# An antibody Fv against a DUF982 domain protein

The starting design was an antibody Fv set against a largely helical face of a DUF982 domain-containing protein from the Rhizobium/Agrobacterium group. All structures and effects on binding described here were computed, not measured.

Target sequence: MTEEDFCRRFITQIELLCSDGRKPFGLVPRWYAMVVASRYWRECGQDGMSPEECAIEDSAYWEDDRRP

Starting design: VH: QVQLVQSGAEVKKPGASVKVSCKAFGYIFINKGIHWVRQAPGQGLEWVGWIYPRNGFTKYAQKFQGRVTMTRDTSISTAYMELSRLRSDDTAVYYCARLGEFPLGSWLDVWGQGTMVTVSS VL: DIQMTQSPSSVSASVGDRVTIACRASQDIRSDLNWYQQRPGKAPQLLIYAASNLHSGVPSRFSGSGSGTDFTLTINSLQPEDFATYYCQQTFSTPWTFGGGTKLEIK

The two are predicted to dock like this:
């Protein structure tokens, strides 16, 4: 899988997860996803973790009450 | 409160294996990555690898590939690191640490207390 | 792999002093740089994330700066509890790598 294909699928999945009206950290879902997608590629995507699983992992931080 | 509690110190001979446990408290275990970092006595920090508890995905530093296995048991919120074919330069404190993320960054926000593994002939 | 070079390896200072610790990456890591404090016999603790952001509960006398390859941790008005070893860490790409550490000792 290329980085471009990974990032496209990641962005799509973030938008889908936000179909209920959630905003990641109060940000527009597509803009947020475009900003973070390459980080997920570097951390795990190029080693075979699917874009969809990366997006699910990311969404776990959106409502975490233990923000840094 | 969020906490990672590790298994106790171990003394091993060269050629043996060790399995260190890391039990998570105070958060949803499957939601956050667990990283393993070691520190030889009087030396700095060395990244070993990580596991995503939800699906079991792992990545290891190349120098440990083939000797390290990271696993988890989601029913007891526990991550494990097993290192095989031990040698004296594997003597170190082994830490587990929880992945923290915010837009534009990643870090290790909660650390276990460490597990001393001593490998001596 | 990205190499992190930390300097100085040790520093002697007095309470009330200002201390600066440098960290250099072997390639551009943008702002993907963290600082950890490790007291003797204890696990490291997160101090600064993403180059310049204080972790929750960290005193304001700590500050971080830099981007690209050159980063700095500054401690203003050193306190007794600040005598520890400090590590930088890059998270731009795996394997994640740490600087060699800076031991801050009481003069």
């Amino acid at each position: 899988m290329t980085e471009e294909d990974f990032c496209r699928r990641f962005i799509t999945q973030i938008e889908l997860l936000c179909s209920d009206g959630r905003k990641p950290f109060g940000l527009v879902p597509r803009w947020y996803a475009m900003v973070v997608a390459s980080r997920y590629w570097r951390e795990c995507g190029q080693d075979g973790m699917s874009p969809e699983e990366c997006a699910i992992e990311d969404s776990a931080y959106w409502e975490d009450d233990r923000r840094p | 409160q969020v906490q990672l509690v590790q298994s106790g110190a171990e003394v091993k001979k060269p050629g043996a294996s060790v399995k260190v446990s890391c039990k998570a408290f105070g958060y949803i275990f499957i939601n956050k990555g667990i990283h393993w970092v070691r520190q030889a006595p009087g030396q700095g920090l060395e990244w070993v690898g990580w596991i995503y508890p939800r699906n079991g995905f792992t990545k290891y530093a190349q120098k440990f590939q083939g000797r390290v296995t990271m696993t988890r048991d989601t029913s007891i919120s526990t991550a494990y690191m097993e290192l095989s074919r031990l040698r004296s330069d594997d003597t170190a404190v082994y830490y587990c640490a929880r992945l923290g993320e915010f837009p534009l960054g990643s870090w290790l926000d909660v650390w276990g207390q460490g597990t001393m593994v001593t490998v001596s002939s | 792999d990205i190499q992190m070079t930390q300097s100085p390896s040790s520093v002697s200072a007095s309470v009330g002093d200002r201390v600066t610790i440098a960290c250099r990456a072997s390639q551009d890591i943008r702002s993907d740089l963290n600082w950890y404090q490790q007291r003797p016999g204890k696990a490291p603790q997160l101090l600064i994330y993403a180059a310049s952001n204080l972790h929750s509960g960290v005193p304001s006398r700590f500050s971080g700066s830099g981007s690209g390859t050159d980063f700095t941790l500054t401690i203003n008005s050193l306190q007794p509890e600040d005598f520890a070893t400090y590590y930088c860490q890059q998270t731009f790409s795996t394997p994640w790598t740490f600087g060699g550490g800076t031991k801050l000792e009481i003069k």

Residues are numbered sequentially along each chain, and the binder's are marked VH or VL. CDR-H1 lay against target A60, Y61 and D64, while CDR-H2 covered the patch around target C44, D47 and M49. CDR-H3 reached from target Y61 across R39 and Y40 to F25. From the other chain, CDR-L1 and CDR-L3 converged on target R42.

## CDR-H2 and CDR-L3, from target R42 to M49

The first trial, VH K59R in CDR-H2, scored far below the starting design. The lysine had rested against target D47 and formed a salt bridge with it. The variant could not be placed reliably on the target, so the arginine's contacts were unknown. Since the charge was preserved, the larger guanidinium group may have been hard to accommodate.

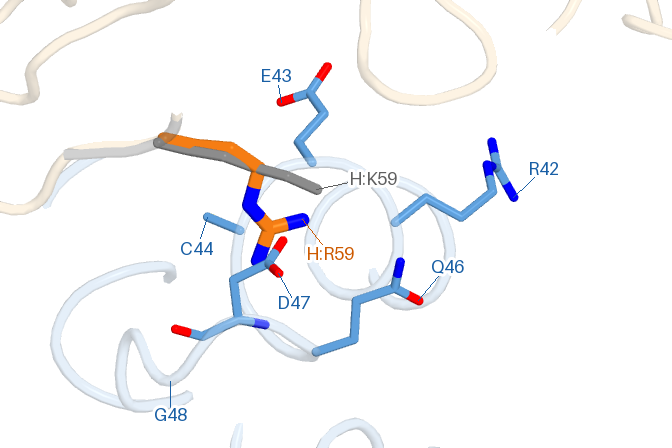
VH K59R overlaid on the earlier pose near target E43, C44 and D47, with the old side chain gray, the new one orange and target residues blue. The close-ups each come from a single predicted structure, whose polar contacts are dashed; the discussion ignores those that don't recur across predictions.

VH F57W, in the same loop, also scored far below the start. Phenylalanine had lain across target C44, D47 and M49, and with tryptophan no dependable binding arrangement emerged. Aromatic rings generally pair well with sulfur-containing side chains, but the bulkier indole probably did not match the shape of this patch.

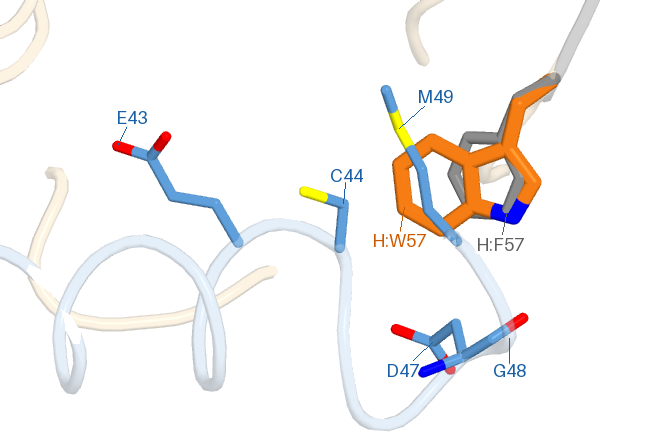
VH F57W superimposed on the earlier pose beside target C44, D47 and M49.

In CDR-L3, the swap VL F92E scored far below the starting design. The phenylalanine had leaned on target R42 while its backbone hydrogen-bonded to that residue. The variant's position on the target was uncertain. Although glutamate can pair with arginine, the result suggested that an opposite charge could not replace the broad surface of the ring.

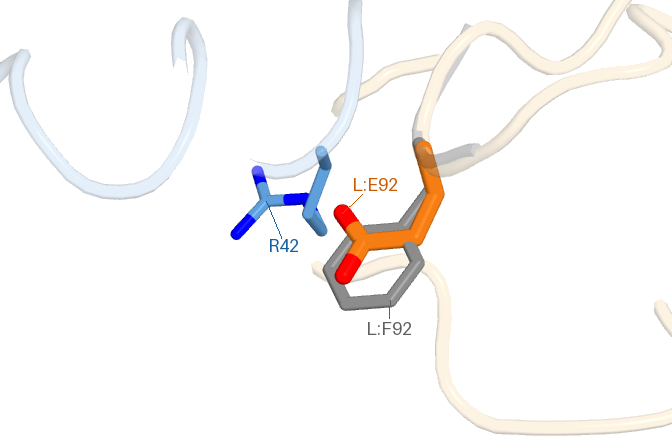
VL F92E laid onto the earlier pose next to target R42.

## The loops around target E43 and Y61

VH G100N, in CDR-H3, scored far above the start and became the best design so far. Glycine and asparagine both only grazed target Y61, so direct contact did not explain the gain. Elsewhere, VH K59 and VL T94 gained hydrogen bonds to target E43. VH E101 drew away from the like charge of target E43 and stopped resting on Y40, and the VH L99 backbone lost its hydrogen bond to target Y61. Replacing a flexible glycine may have settled the loop into a more suitable shape.

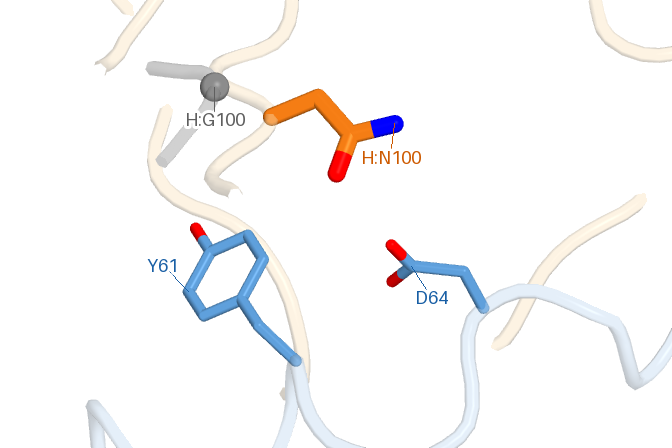
VH G100N with target Y61 and D64.

With VH N100 carried forward, VH F57I scored far below the best design so far. Isoleucine reached only target M49, giving up the ring's contacts with C44 and D47. VH Y52 picked up target C44, but VH R54 left target I56, and hydrogen bonds from VH N55 to target E53 and from VL T94 to target E43 disappeared. Together with the tryptophan trial, this suggested that the patch needed phenylalanine's particular size and flatness.

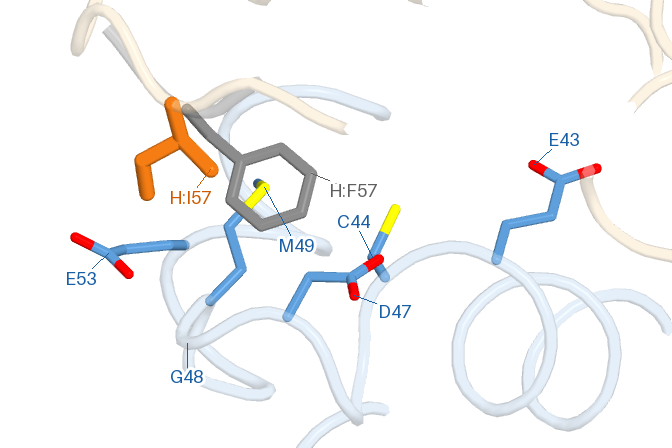
VH F57I facing target C44, D47, M49 and E53.

The CDR-H1 swap VH K32I scored far below the best design so far. Lysine had lain against target Y61 and, in the starting design, had also formed a salt bridge with D64. No trustworthy pose was found for the variant. A short, branched side chain may have lacked the reach and charge suited to a tyrosine flanked by acids.

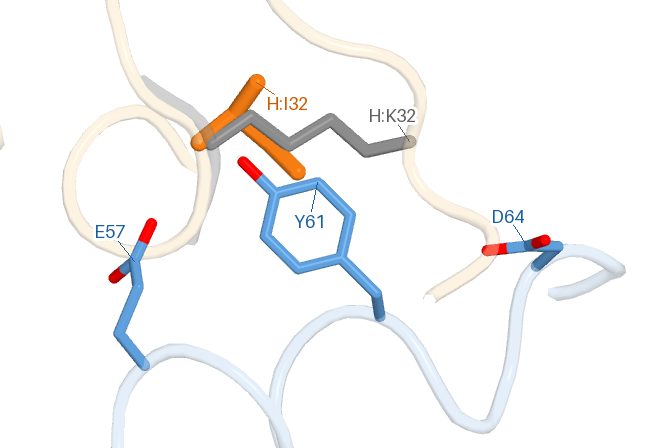
VH K32I overlaid on the earlier pose among target E57, Y61 and D64.

VL S93A, in CDR-L3, scored below the best design so far. Serine had brushed target R42 and E43, whereas alanine made no consistent contact. Neighbouring VL T94 lost a hydrogen bond to target E43, although VH S106 gained one to target R39. A polar side chain here may have helped to position the loop despite its marginal contact.

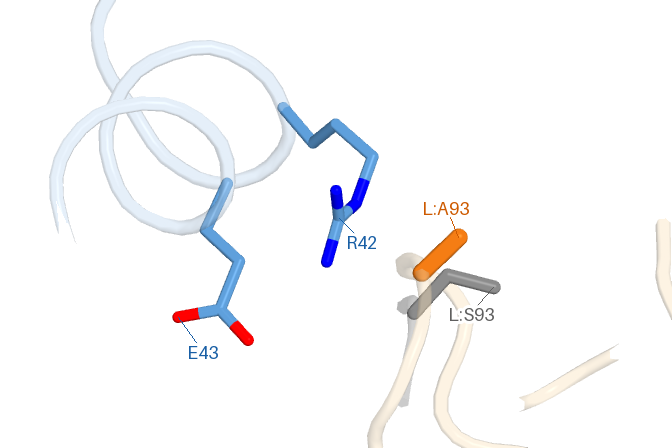
VL S93A beside target R42 and E43.

Back in CDR-H1, VH K32F scored far below the best design so far. The ring kept the lysine's contact with target Y61 and also reached R66. Elsewhere, VH F102 met target R67, and VL T94 lost a hydrogen bond to target E43. Added contact thus brought no predicted benefit. Both hydrophobic replacements had fared poorly, which pointed to the lysine's charged tip, or its flexibility, as the useful feature.

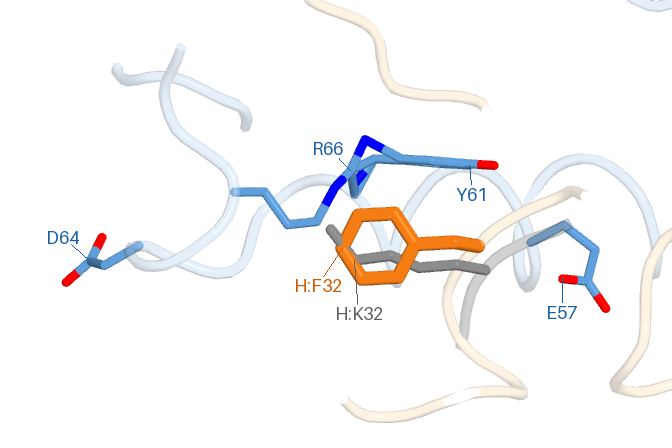
VH K32F with target Y61, D64 and R66.

## Charges near target E43, D47 and E57

The charge reversal VH E101R, in CDR-H3, scored above the best design so far and took its place. Glutamate had hydrogen-bonded to target Y40 and touched Y61, but sat near the like charge of D58. Arginine kept the tyrosine contacts, settled against Y40 and formed salt bridges with target E43 and E57. It also came near the positive target R39, and VH K59 and VL T94 lost their hydrogen bonds to target E43. A better match to the acidic surroundings probably outweighed these costs.

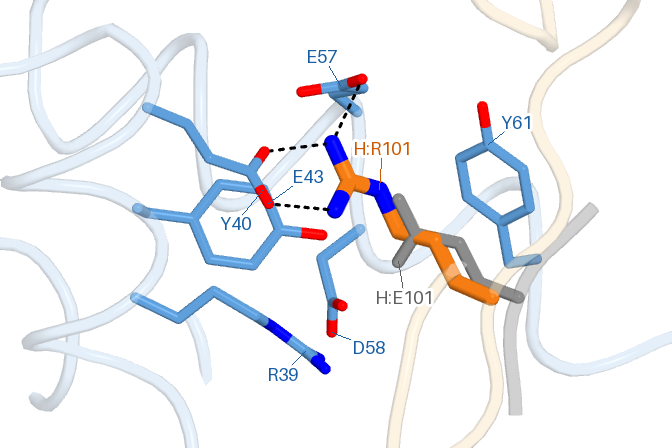
VH E101R among target R39, Y40, E43, E57, D58 and Y61.

On the design carrying VH N100 and R101, VH K59N scored about level and was not kept. Asparagine traded the salt bridge with target D47 for hydrogen bonds to D47 and the E43 backbone. VH R54 slipped off target I56, and VL S56 off target P68. A positive charge therefore seemed dispensable here, provided a compact hydrogen-bond donor remained. This fitted the idea that arginine's difficulty had been its size or shape.

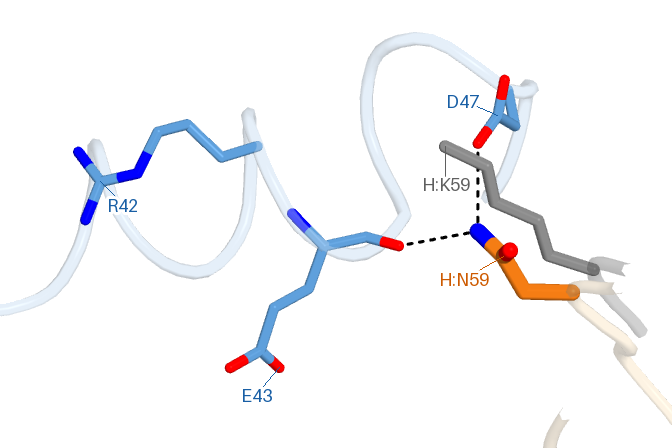
VH K59N near target R42, E43 and D47.

## Along CDR-H3

VH S106K scored below the best design so far. Serine had made only glancing contact with target R39 and E43, while lysine lay against E43 and formed a salt bridge with it. The surroundings shifted too: target R39 met VH L104 and lay near the like charge of VL R30 instead of VH R101, and VL S93 came away from target R42. The new bridge may have added little because VH R101 already paired with that glutamate, while the extra positive charge may have unsettled target R39.

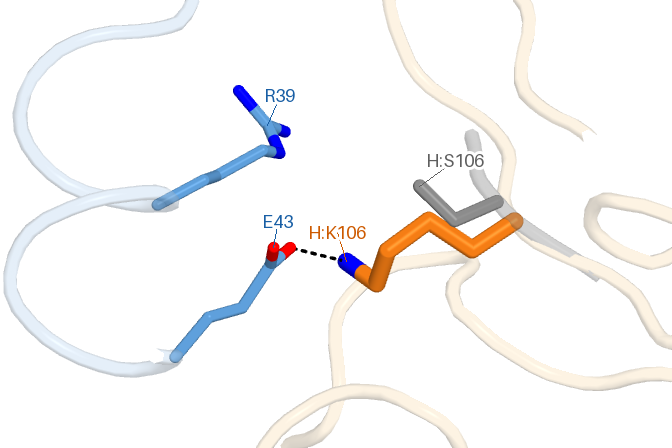
VH S106K with target R39 and E43.

At the base of the loop, VH L99Y scored below the best design so far. Tyrosine preserved leucine's contact with target Y61 and added a hydrogen bond to E43. VH R101 gained a salt bridge with target D58, while VH R54 lost touch with target I56. These contacts did not readily explain the decline, though the larger ring may have crowded the loop.

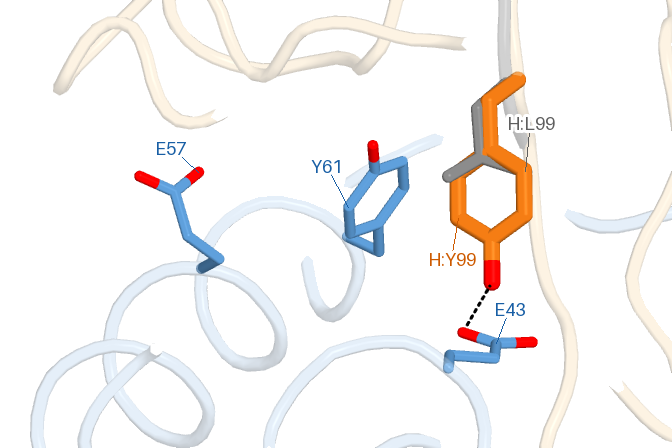
VH L99Y among target E43, E57 and Y61.

VH F102D scored above the best design so far and was carried forward with VH N100 and R101. Like phenylalanine, aspartate rested against target F25. Its backbone also made a hydrogen bond to target R39, one seen in the starting design but missing just before this swap. VH R54 lost its contact with target I56. No salt bridge appeared, so a smaller, polar side chain may simply have let the backbone sit more favorably.

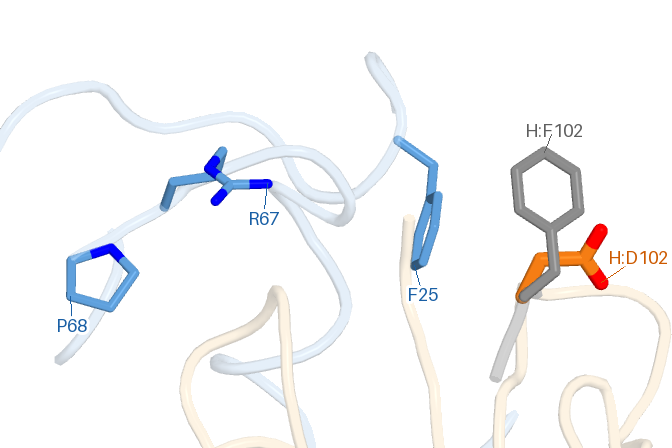
VH F102D near target F25, R67 and P68.

## Around target F25, R39 and R42

VL S93D scored on a par with the best design so far, and serine was retained. Both residues only skimmed target R42, and the aspartate formed no salt bridge. VH K59 gained hydrogen bonds to the backbone of target R42 and E43, and VH R101 came against target R39, without a net benefit. Set beside the alanine result, this suggested a preference for polarity rather than for a particular charge.

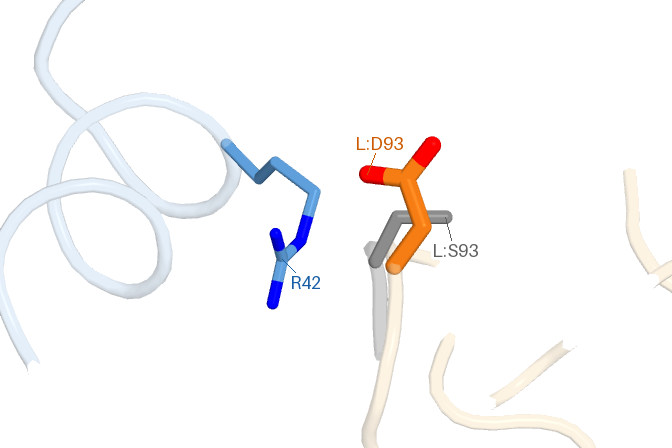
VL S93D next to target R42.

With VH D102N, the design scored about the same as the best design so far, so aspartate stayed. Asparagine preserved both the contact with target F25 and the backbone hydrogen bond to R39, though VH R101 no longer leaned on target Y40. Because a neutral residue of similar shape served equally well, the earlier gain at this position probably owed little to negative charge.

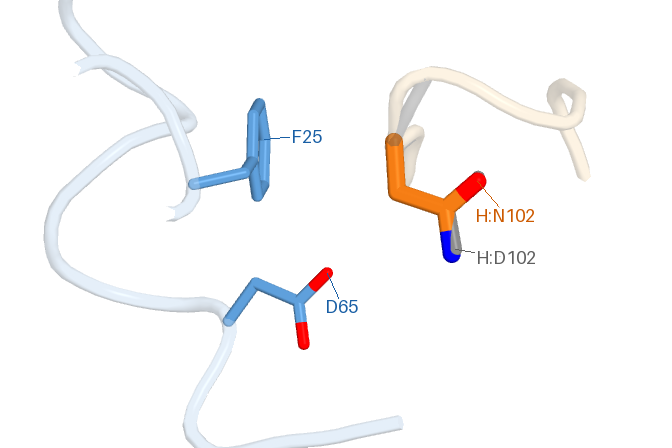
VH D102N with target F25 and D65.

The CDR-H3 swap VH S106E scored level with the best design so far and was not adopted. Where serine had hardly reached the target, glutamate lay along R39 and formed a salt bridge with it, but also approached the like charge of target E43. Attraction and repulsion plausibly cancelled. Between oppositely charged target residues, neither lysine nor glutamate had improved on a small neutral side chain.

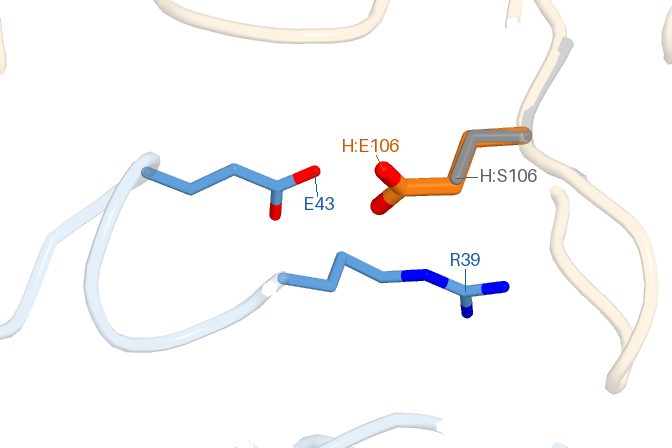
VH S106E beside target R39 and E43.

In CDR-L1, VL D32E scored much the same as the best design so far and was not carried forward. Glutamate maintained aspartate's salt bridge with target R42. VH K59 gained a hydrogen bond to the target E43 backbone, while VH R101 eased off target Y40. The flexible target arginine could apparently accommodate an acid of either length.

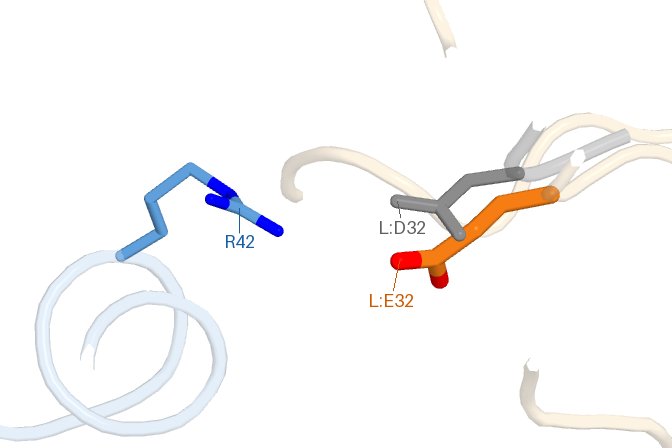
VL D32E facing target R42.

## The whole interface

The best design overall combined VH G100N, E101R and F102D, all in CDR-H3. It scored far above the start, and its interface was predicted with confidence.

Final design: VH: QVQLVQSGAEVKKPGASVKVSCKAFGYIFINKGIHWVRQAPGQGLEWVGWIYPRNGFTKYAQKFQGRVTMTRDTSISTAYMELSRLRSDDTAVYYCARLNRDPLGSWLDVWGQGTMVTVSS VL: DIQMTQSPSSVSASVGDRVTIACRASQDIRSDLNWYQQRPGKAPQLLIYAASNLHSGVPSRFSGSGSGTDFTLTINSLQPEDFATYYCQQTFSTPWTFGGGTKLEIK

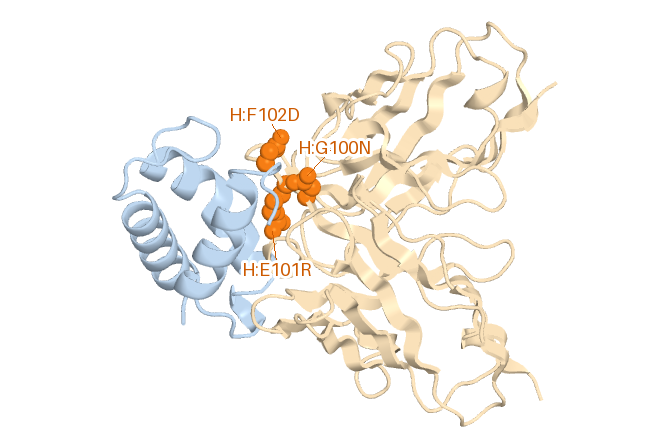
The final complex, with the target pale blue, the binder pale orange and the side chains that differ from the start as orange spheres.

Outside CDR-H3, the predictions favored phenylalanine at VH 57 over target C44, D47 and M49, and lysine at VH 32 beside target Y61 and D64. Target R42 was well served by phenylalanine at VL 92 together with either acid at VL 32. Lysine or asparagine suited VH 59, opposite target D47, and serine or aspartate suited VL 93.

Within CDR-H3, they favored asparagine over glycine at VH 100, arginine at VH 101 against target Y40, E43 and Y61, and a small polar residue at VH 102 with its backbone bonded to target R39. Leucine at VH 99 and serine at VH 106 were not bettered.

The swaps most costly to predicted binding were tryptophan or isoleucine at VH 57, hydrophobic residues at VH 32, arginine at VH 59 and glutamate at VL 92. Alanine at VL 93, tyrosine at VH 99 and lysine at VH 106 were also disfavored, the last two despite new bonds to target E43. In these predictions, an added bond was not enough unless the side chain also appeared to suit the space and charges around it.